A glutamate at the end of a helix, flanked by a glutamine and an aspartate, marks the largely acidic site on the target, UPF0122 protein HMPREF0863_00769 from Bacillota. All structures and binding effects described here are computed, and none is measured.

Target sequence: MIEKTEEMNALLDFYETLLTEKQAEVMKLYYQEDFSLSEIAETLAISRSAVSDHMKRSSLILQEYEKKLHLVQNYETRIKIYDKIKAVGDAEICTLVEELEKLEN

Starting minibinder, 86 residues: MSMEELLDRLERLADYAAELGAEASPDDEEILEELEEILAEMEEIVEEIEEEMAEHPHSAMLKYRFKFLKYAYTRARGRVERLRAQ

Predicted complex (target, then binder):
């Protein structure tokens, strides 16, 4: 449960803007705010089946983009490399890595 | 407490809050009070981690882990607020 939620939130961090506003809203209520499907349906004034459909379609879109672009995977690899370089680098090298880390924001 | 120890404790509290929250109803005052105590401790830990990160450079991997634990805190807080509002 938590691992699946973390995976989806990582996808949302990188790909949220590729969803429609309604799709992103549904996904954030569920994965970031712990709303149930019924609570989302009530809040957005749509049927529970419509909420489920939005979540299924949004999940597929996010997974398809990650399959093609690997933005989450590449970021997770980069931060491990940054930490390894900083563990052995002198002050000048660590400063350069910190500059790279600023680009990740 | 080290950054890793703070993150470990935050994670344990988040897991416990999620477990209690799954069983909670608006009428379960004792569970809601326990959840609120857990949330208060989680908030203190989040603030301590944020202060530490503002003062010192830290591992990129630890910052990433902290991001997801903050989501877990936000989820637990939101659930309790909604239960209390009912």
């Amino acid at each position: 449960m938590i691992e699946k939620t973390e995976e989806m939130n990582a996808l949302l961090d990188f790909y949220e803007t590729l969803l429609t506003e309604k799709q992103a809203e549904v996904m954030k209520l569920y994965y970031q705010e712990d709303f149930s499907l019924s609570e989302i349906a009530e809040t957005l004034a749509i049927s529970r089946s419509a909420v489920s459909d939005h979540m299924k379609r949004s999940s597929l879109i996010l997974q398809e983009y990650e399959k093609k672009l690997h933005l989450v995977q590449n970021y997770e690899t980069r931060i491990k490399i940054y930490d390894k370089i900083k563990a052995v680098g002198d002050a000048e090298i660590c400063t350069l890595v910190e500059e790279l880390e600023k680009l990740e924001n | 407490m080290s950054m890793e120890e703070l993150l470990d404790r935050l994670e344990r509290l988040a897991d416990y809050a999620a477990e209690l929250g799954a069983e909670a109803s608006p009428d379960d005052e004792e569970i809601l009070e326990e959840l609120e105590e857990i949330l208060a401790e989680m908030e203190e830990i989040v603030e301590e981690i944020e202060e530490e990160m503002a003062e010192h450079p830290h591992s990129a991997m630890l910052k990433y882990r902290f991001k997801f634990l903050k989501y877990a805190y936000t989820r637990a807080r939101g659930r309790v607020e909604r239960l209390r509002a009912q």

The binder's third helix lies along the site. Its R75, R79 and R82 gather around that glutamate, E33, and neighboring target residues, while its A60, M61 and Y64 rest against target I79. Each mutant is made from the incumbent, the best design so far.

## Mutant 1: G78S

The computed result for G78S is much tighter binding. Glycine at this third-helix position makes no lasting contact, whereas serine sits against target E33 and hydrogen-bonds to its backbone and side chain. A small hydroxyl group seems well suited to this close approach. Binder R75 also gains bonds to target Y30 and D34. The mutant becomes the incumbent.

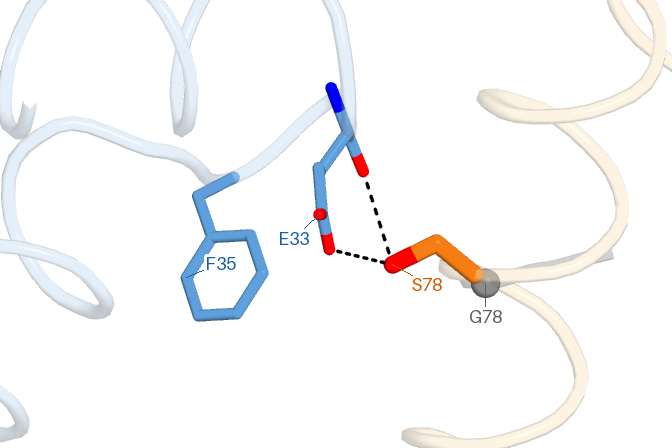
G78S beside target E33 and F35, with the old side chain gray, the new one orange and target residues blue. These views use one predicted model apiece and draw its polar contacts as dashes; a bond that most other predictions lack is treated as absent in the text.

## Mutant 2: P57Y+M61S

For P57Y+M61S, predicted binding is higher. The loop proline only grazes target E98; tyrosine lies against it and hydrogen-bonds to target K86 and E101. On the third helix, S61 gives up methionine's contact with target K80 but still touches I79 and bonds to D83. Binder residues 58 to 60 lose hydrogen bonds to target K86 and D83, while A60 gains one to E101. Neither mutation can be credited alone, and both are carried forward.

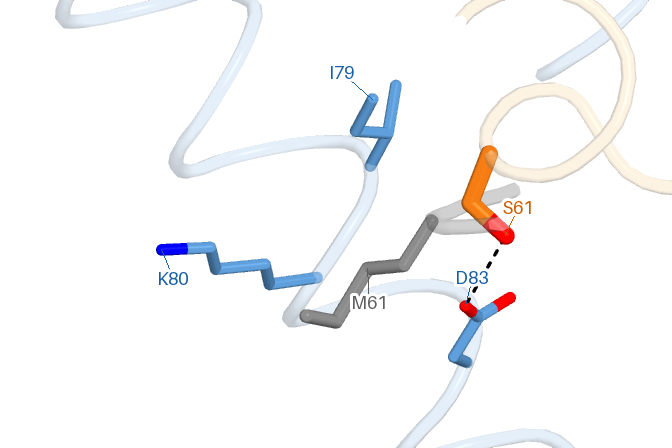
M61S beside target I79, K80 and D83.

## Mutant 3: F68L

F68L seems to leave predicted affinity intact. Midway along the third helix, phenylalanine covers target N9 and A10, while leucine leans on E6 instead. An aromatic ring appears dispensable here. The incumbent stays.

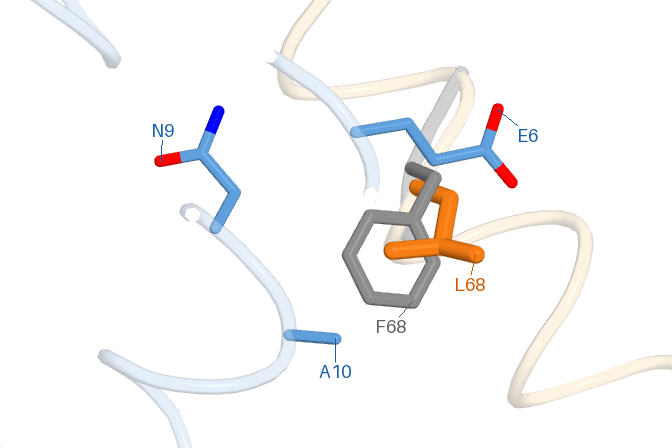
F68L beside target E6, N9 and A10.

## Mutant 4: Y57N+R75K

The Y57N+R75K mutant is expected to bind far less avidly than the incumbent. Asparagine loses the tyrosine's contacts and merely brushes target K102. Lysine still lies along target Q32, E33 and D34, but lacks arginine's contact with T5 and hydrogen bond to the Y31 backbone. Either loss could matter, and neither mutation is kept.

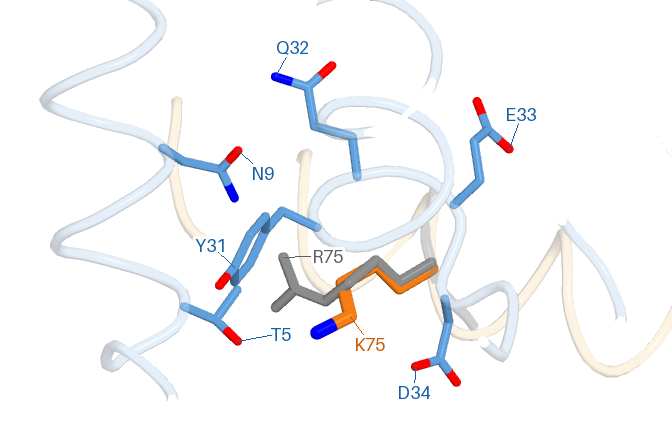
R75K beside target T5, Y31, Q32, E33 and D34.

## Mutant 5: R75N+R82H

Set against the incumbent, R75N+R82H is predicted to bind far more weakly. Both original arginines hydrogen-bond to the target backbone, and R82 forms a salt bridge with target E39. The mutant cannot be placed reliably, so its contacts are unknown, but lost reach and positive charge are plausible causes. It is discarded.

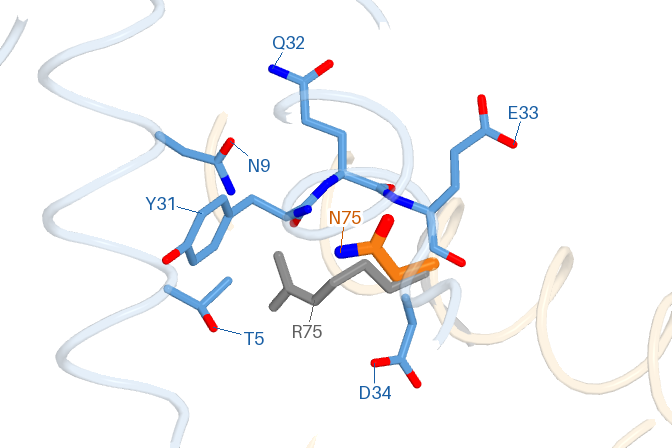
R75N overlaid on the earlier design's pose, near target T5 and Y31 to D34.

## Mutant 6: Y71E+R75E

Compared with the incumbent, Y71E+R75E produces much looser modelled binding. Binder Y71 ordinarily rests on target N9 and Q32, one turn from R75. No dependable arrangement emerges for the mutant, though two new carboxylates would likely be repelled by target D13, E33 and D34. The incumbent stands.

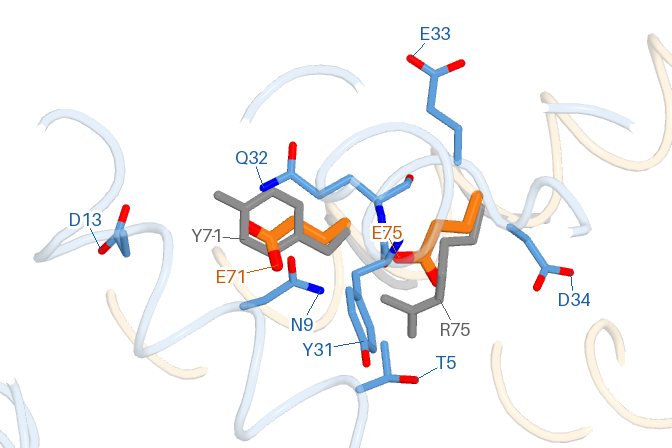
Y71E+R75E overlaid on the earlier design's pose, near target N9, D13, Q32, E33 and D34.

## Mutant 7: T74R

Computed binding for T74R is essentially unaltered. This third-helix threonine scarcely reaches target Q32, whereas arginine hydrogen-bonds to it and forms a salt bridge with E33. The added contacts do not explain the flat outcome, and the mutation is not adopted.

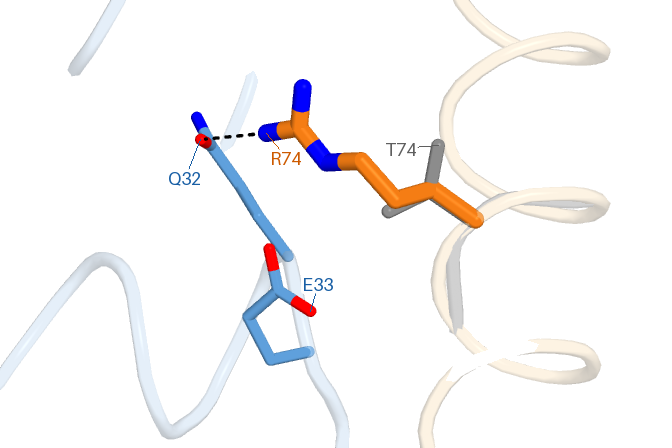
T74R beside target Q32 and E33.

## Mutant 8: Y57P+A60Y

For Y57P+A60Y, predicted binding is much lower. Restoring proline removes the loop's contacts with target K86, E98 and E101 at position 57. Y60 keeps alanine's partners and adds target Y75 and E104, but binder S61 loses target I79, and binder R75 no longer nestles against Y31. The missing loop tyrosine, crowding at position 60, or both may be responsible. Both mutations are dropped.

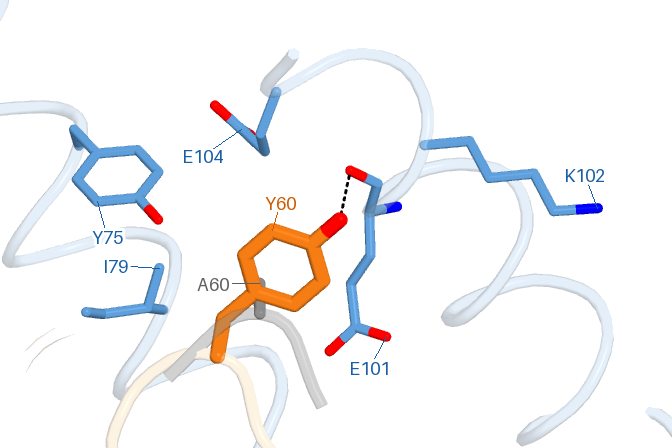
A60Y beside target Y75, I79, E101 and E104.

## Mutant 9: A22E

A22E appears to preserve modelled affinity. Neither residue at this first-helix position makes sustained contact with the target. The bonds from binder R75 to target Y30 and D34, absent in the incumbent, reappear despite the remote mutation, suggesting that they fluctuate between models. The incumbent is retained.

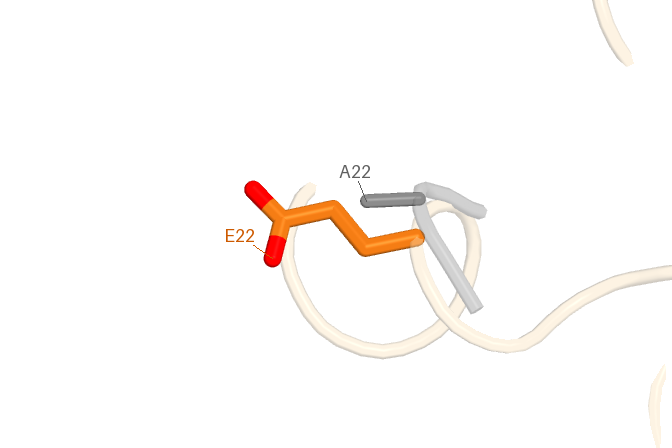
A22E, with no target residue near enough to draw.

## Mutant 10: A60G+F68S

The A60G+F68S mutant is expected to bind less avidly than the incumbent. Glycine retains the backbone hydrogen bond to target E101 but loses alanine's packing against I79 and E101, and binder S61 also leaves I79. S68 trades the ring's contacts with target N9 and A10 for a hydrogen bond to E6. Reduced nonpolar contact at either position could explain the decline. Neither mutation is kept.

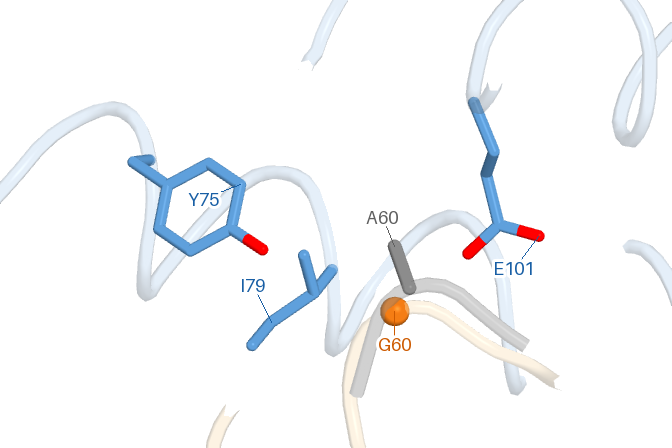
A60G beside target Y75, I79 and E101.

## Mutant 11: Y64R+F68L

Relative to the incumbent, Y64R+F68L binds far more weakly in the prediction. Binder Y64 normally lies against target Y75, E76 and I79 and hydrogen-bonds to E76; the mutant's placement is uncertain. Because F68L alone is neutral, Y64R is the likelier cause, perhaps because arginine replaces the ring poorly on this partly nonpolar patch. The pair is rejected.

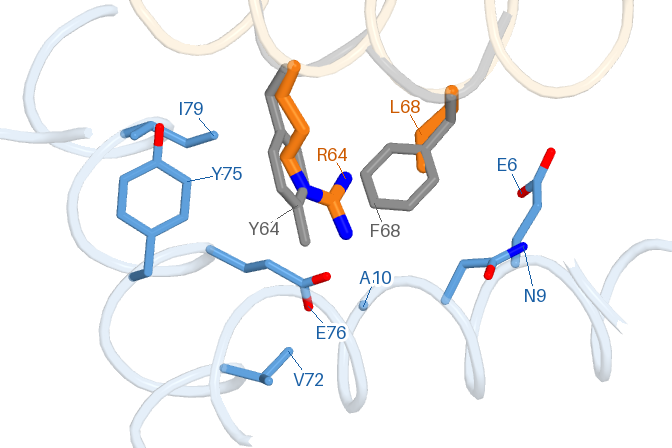
Y64R+F68L overlaid on the earlier design's pose, near target N9, A10, Y75, E76 and I79.

## Mutant 12: Y71F+S78M

Y71F+S78M yields much looser predicted binding than the incumbent, with no trustworthy model of the complex. Phenylalanine preserves the ring that meets target N9 and Q32, whereas methionine adds bulk and removes the hydroxyl that serine offers target E33. Chemistry therefore points toward S78M, although neither mutation is tested alone. The incumbent remains.

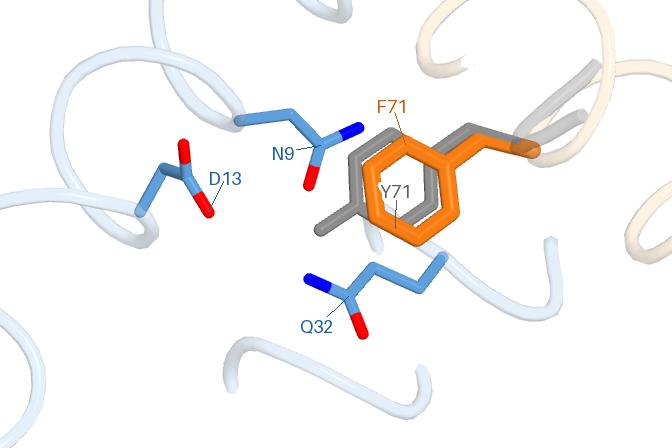
Y71F overlaid on the earlier design's pose, near target N9, D13 and Q32.

## Mutant 13: S78K

The computation for S78K gives weaker binding. Lysine still touches target E33 and forms a salt bridge with it, and binder R82 gains another with D34, but serine's hydrogen bonds disappear. Close hydrogen bonding apparently serves this position better than a long, charged side chain. Serine stays.

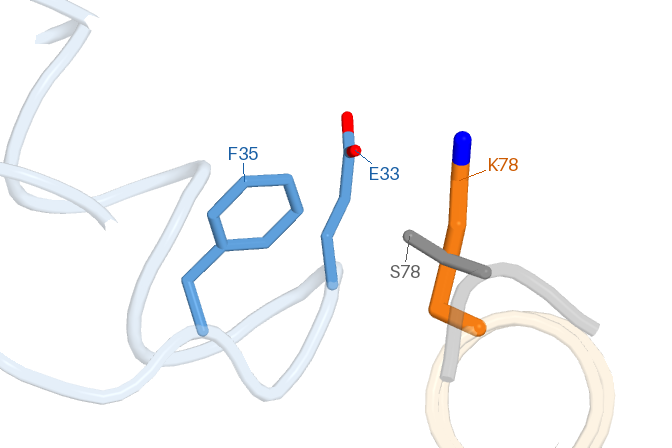
S78K beside target E33 and F35.

## Mutant 14: S25T+E52D

For S25T+E52D, predicted binding is steady. These conservative mutations, in a binder loop and the second helix respectively, involve no persistent target contact before or after. They are not carried forward.

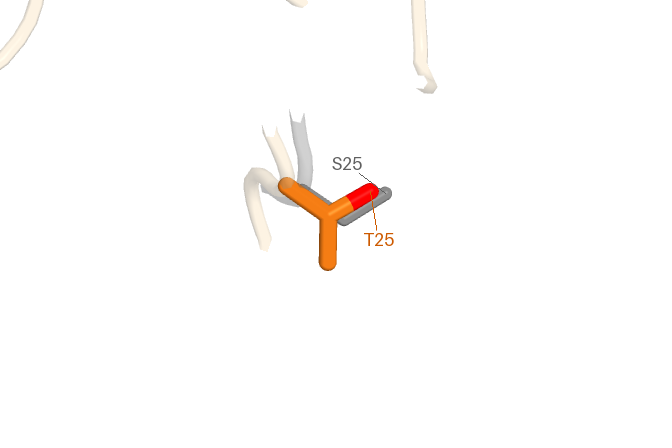
S25T, with no target residue near enough to draw.

## Mutant 15: Y71T

Y71T seems to leave computed affinity about where it was. Threonine only skims target N9, Y31 and Q32, where tyrosine rests on N9 and Q32, and binder F68 also loses N9. The ring may contribute little, or the returning bonds from binder R75 to target Y30 and D34 may compensate. The incumbent is unchanged.

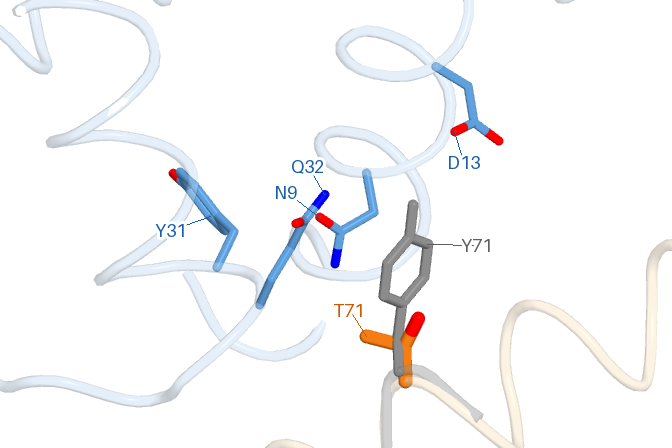
Y71T beside target N9, D13, Y31 and Q32.

## Mutant 16: A18K

Compared with the incumbent, A18K produces roughly equivalent modelled binding. Lysine reaches from the first helix to target I2, where alanine has no regular partner, while binder R79 loses its salt bridge with target D34. These changes may cancel or both be minor. The mutation is not adopted.

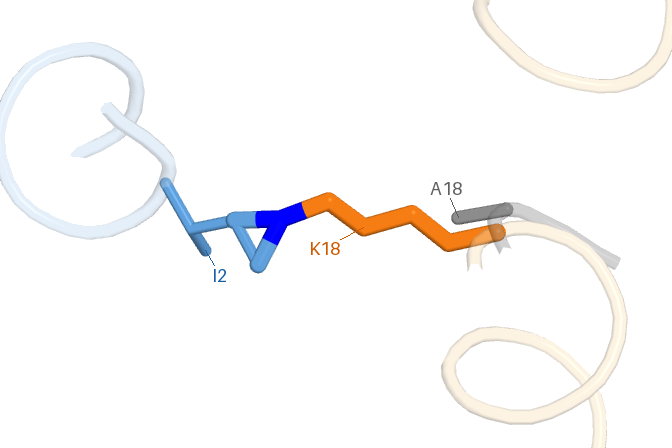
A18K beside target I2.

## Final design and target preferences

The best design is P57Y+M61S+G78S, with a confidently modelled interface and much stronger predicted binding than the starting binder.

Final sequence: MSMEELLDRLERLADYAAELGAEASPDDEEILEELEEILAEMEEIVEEIEEEMAEHYHSASLKYRFKFLKYAYTRARSRVERLRAQ

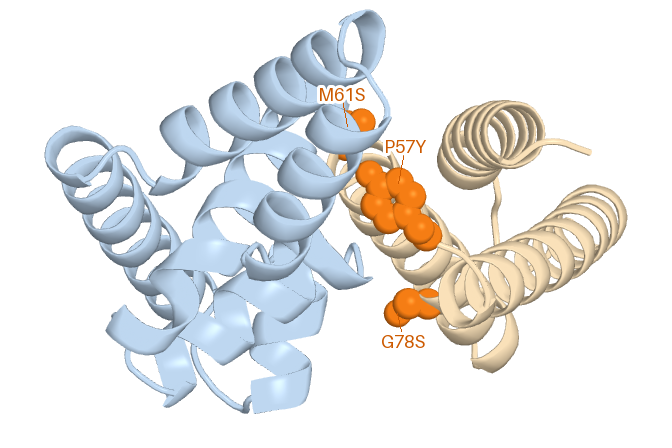
The final complex, with the target pale blue, the binder pale orange and side chains that differ from the start as orange spheres.

The predictions favor a helix spanning two target patches. At the acidic patch around target E33, the clearest preference is for a small hydrogen-bonding serine at binder position 78, over glycine or lysine. Arginines at 75 and 82 supply positive charge and bonds to the target backbone. Around target I79, the favored binder has a compact A60 and S61, an aromatic Y64, and a loop Y57 reaching target K86 and E101. Apart from position 78, these preferences rest on paired mutations.

Binder position 68 tolerates leucine and 71 tolerates threonine, while extra contacts from 18 or 74 bring no predicted gain. The predictions argue against long side chains at 78 and, less directly, against acidic residues at 71 and 75, shortening the arginines at 75 and 82, replacing the tyrosines at 57 and 64, or stripping nonpolar contact from 60 and 68 together.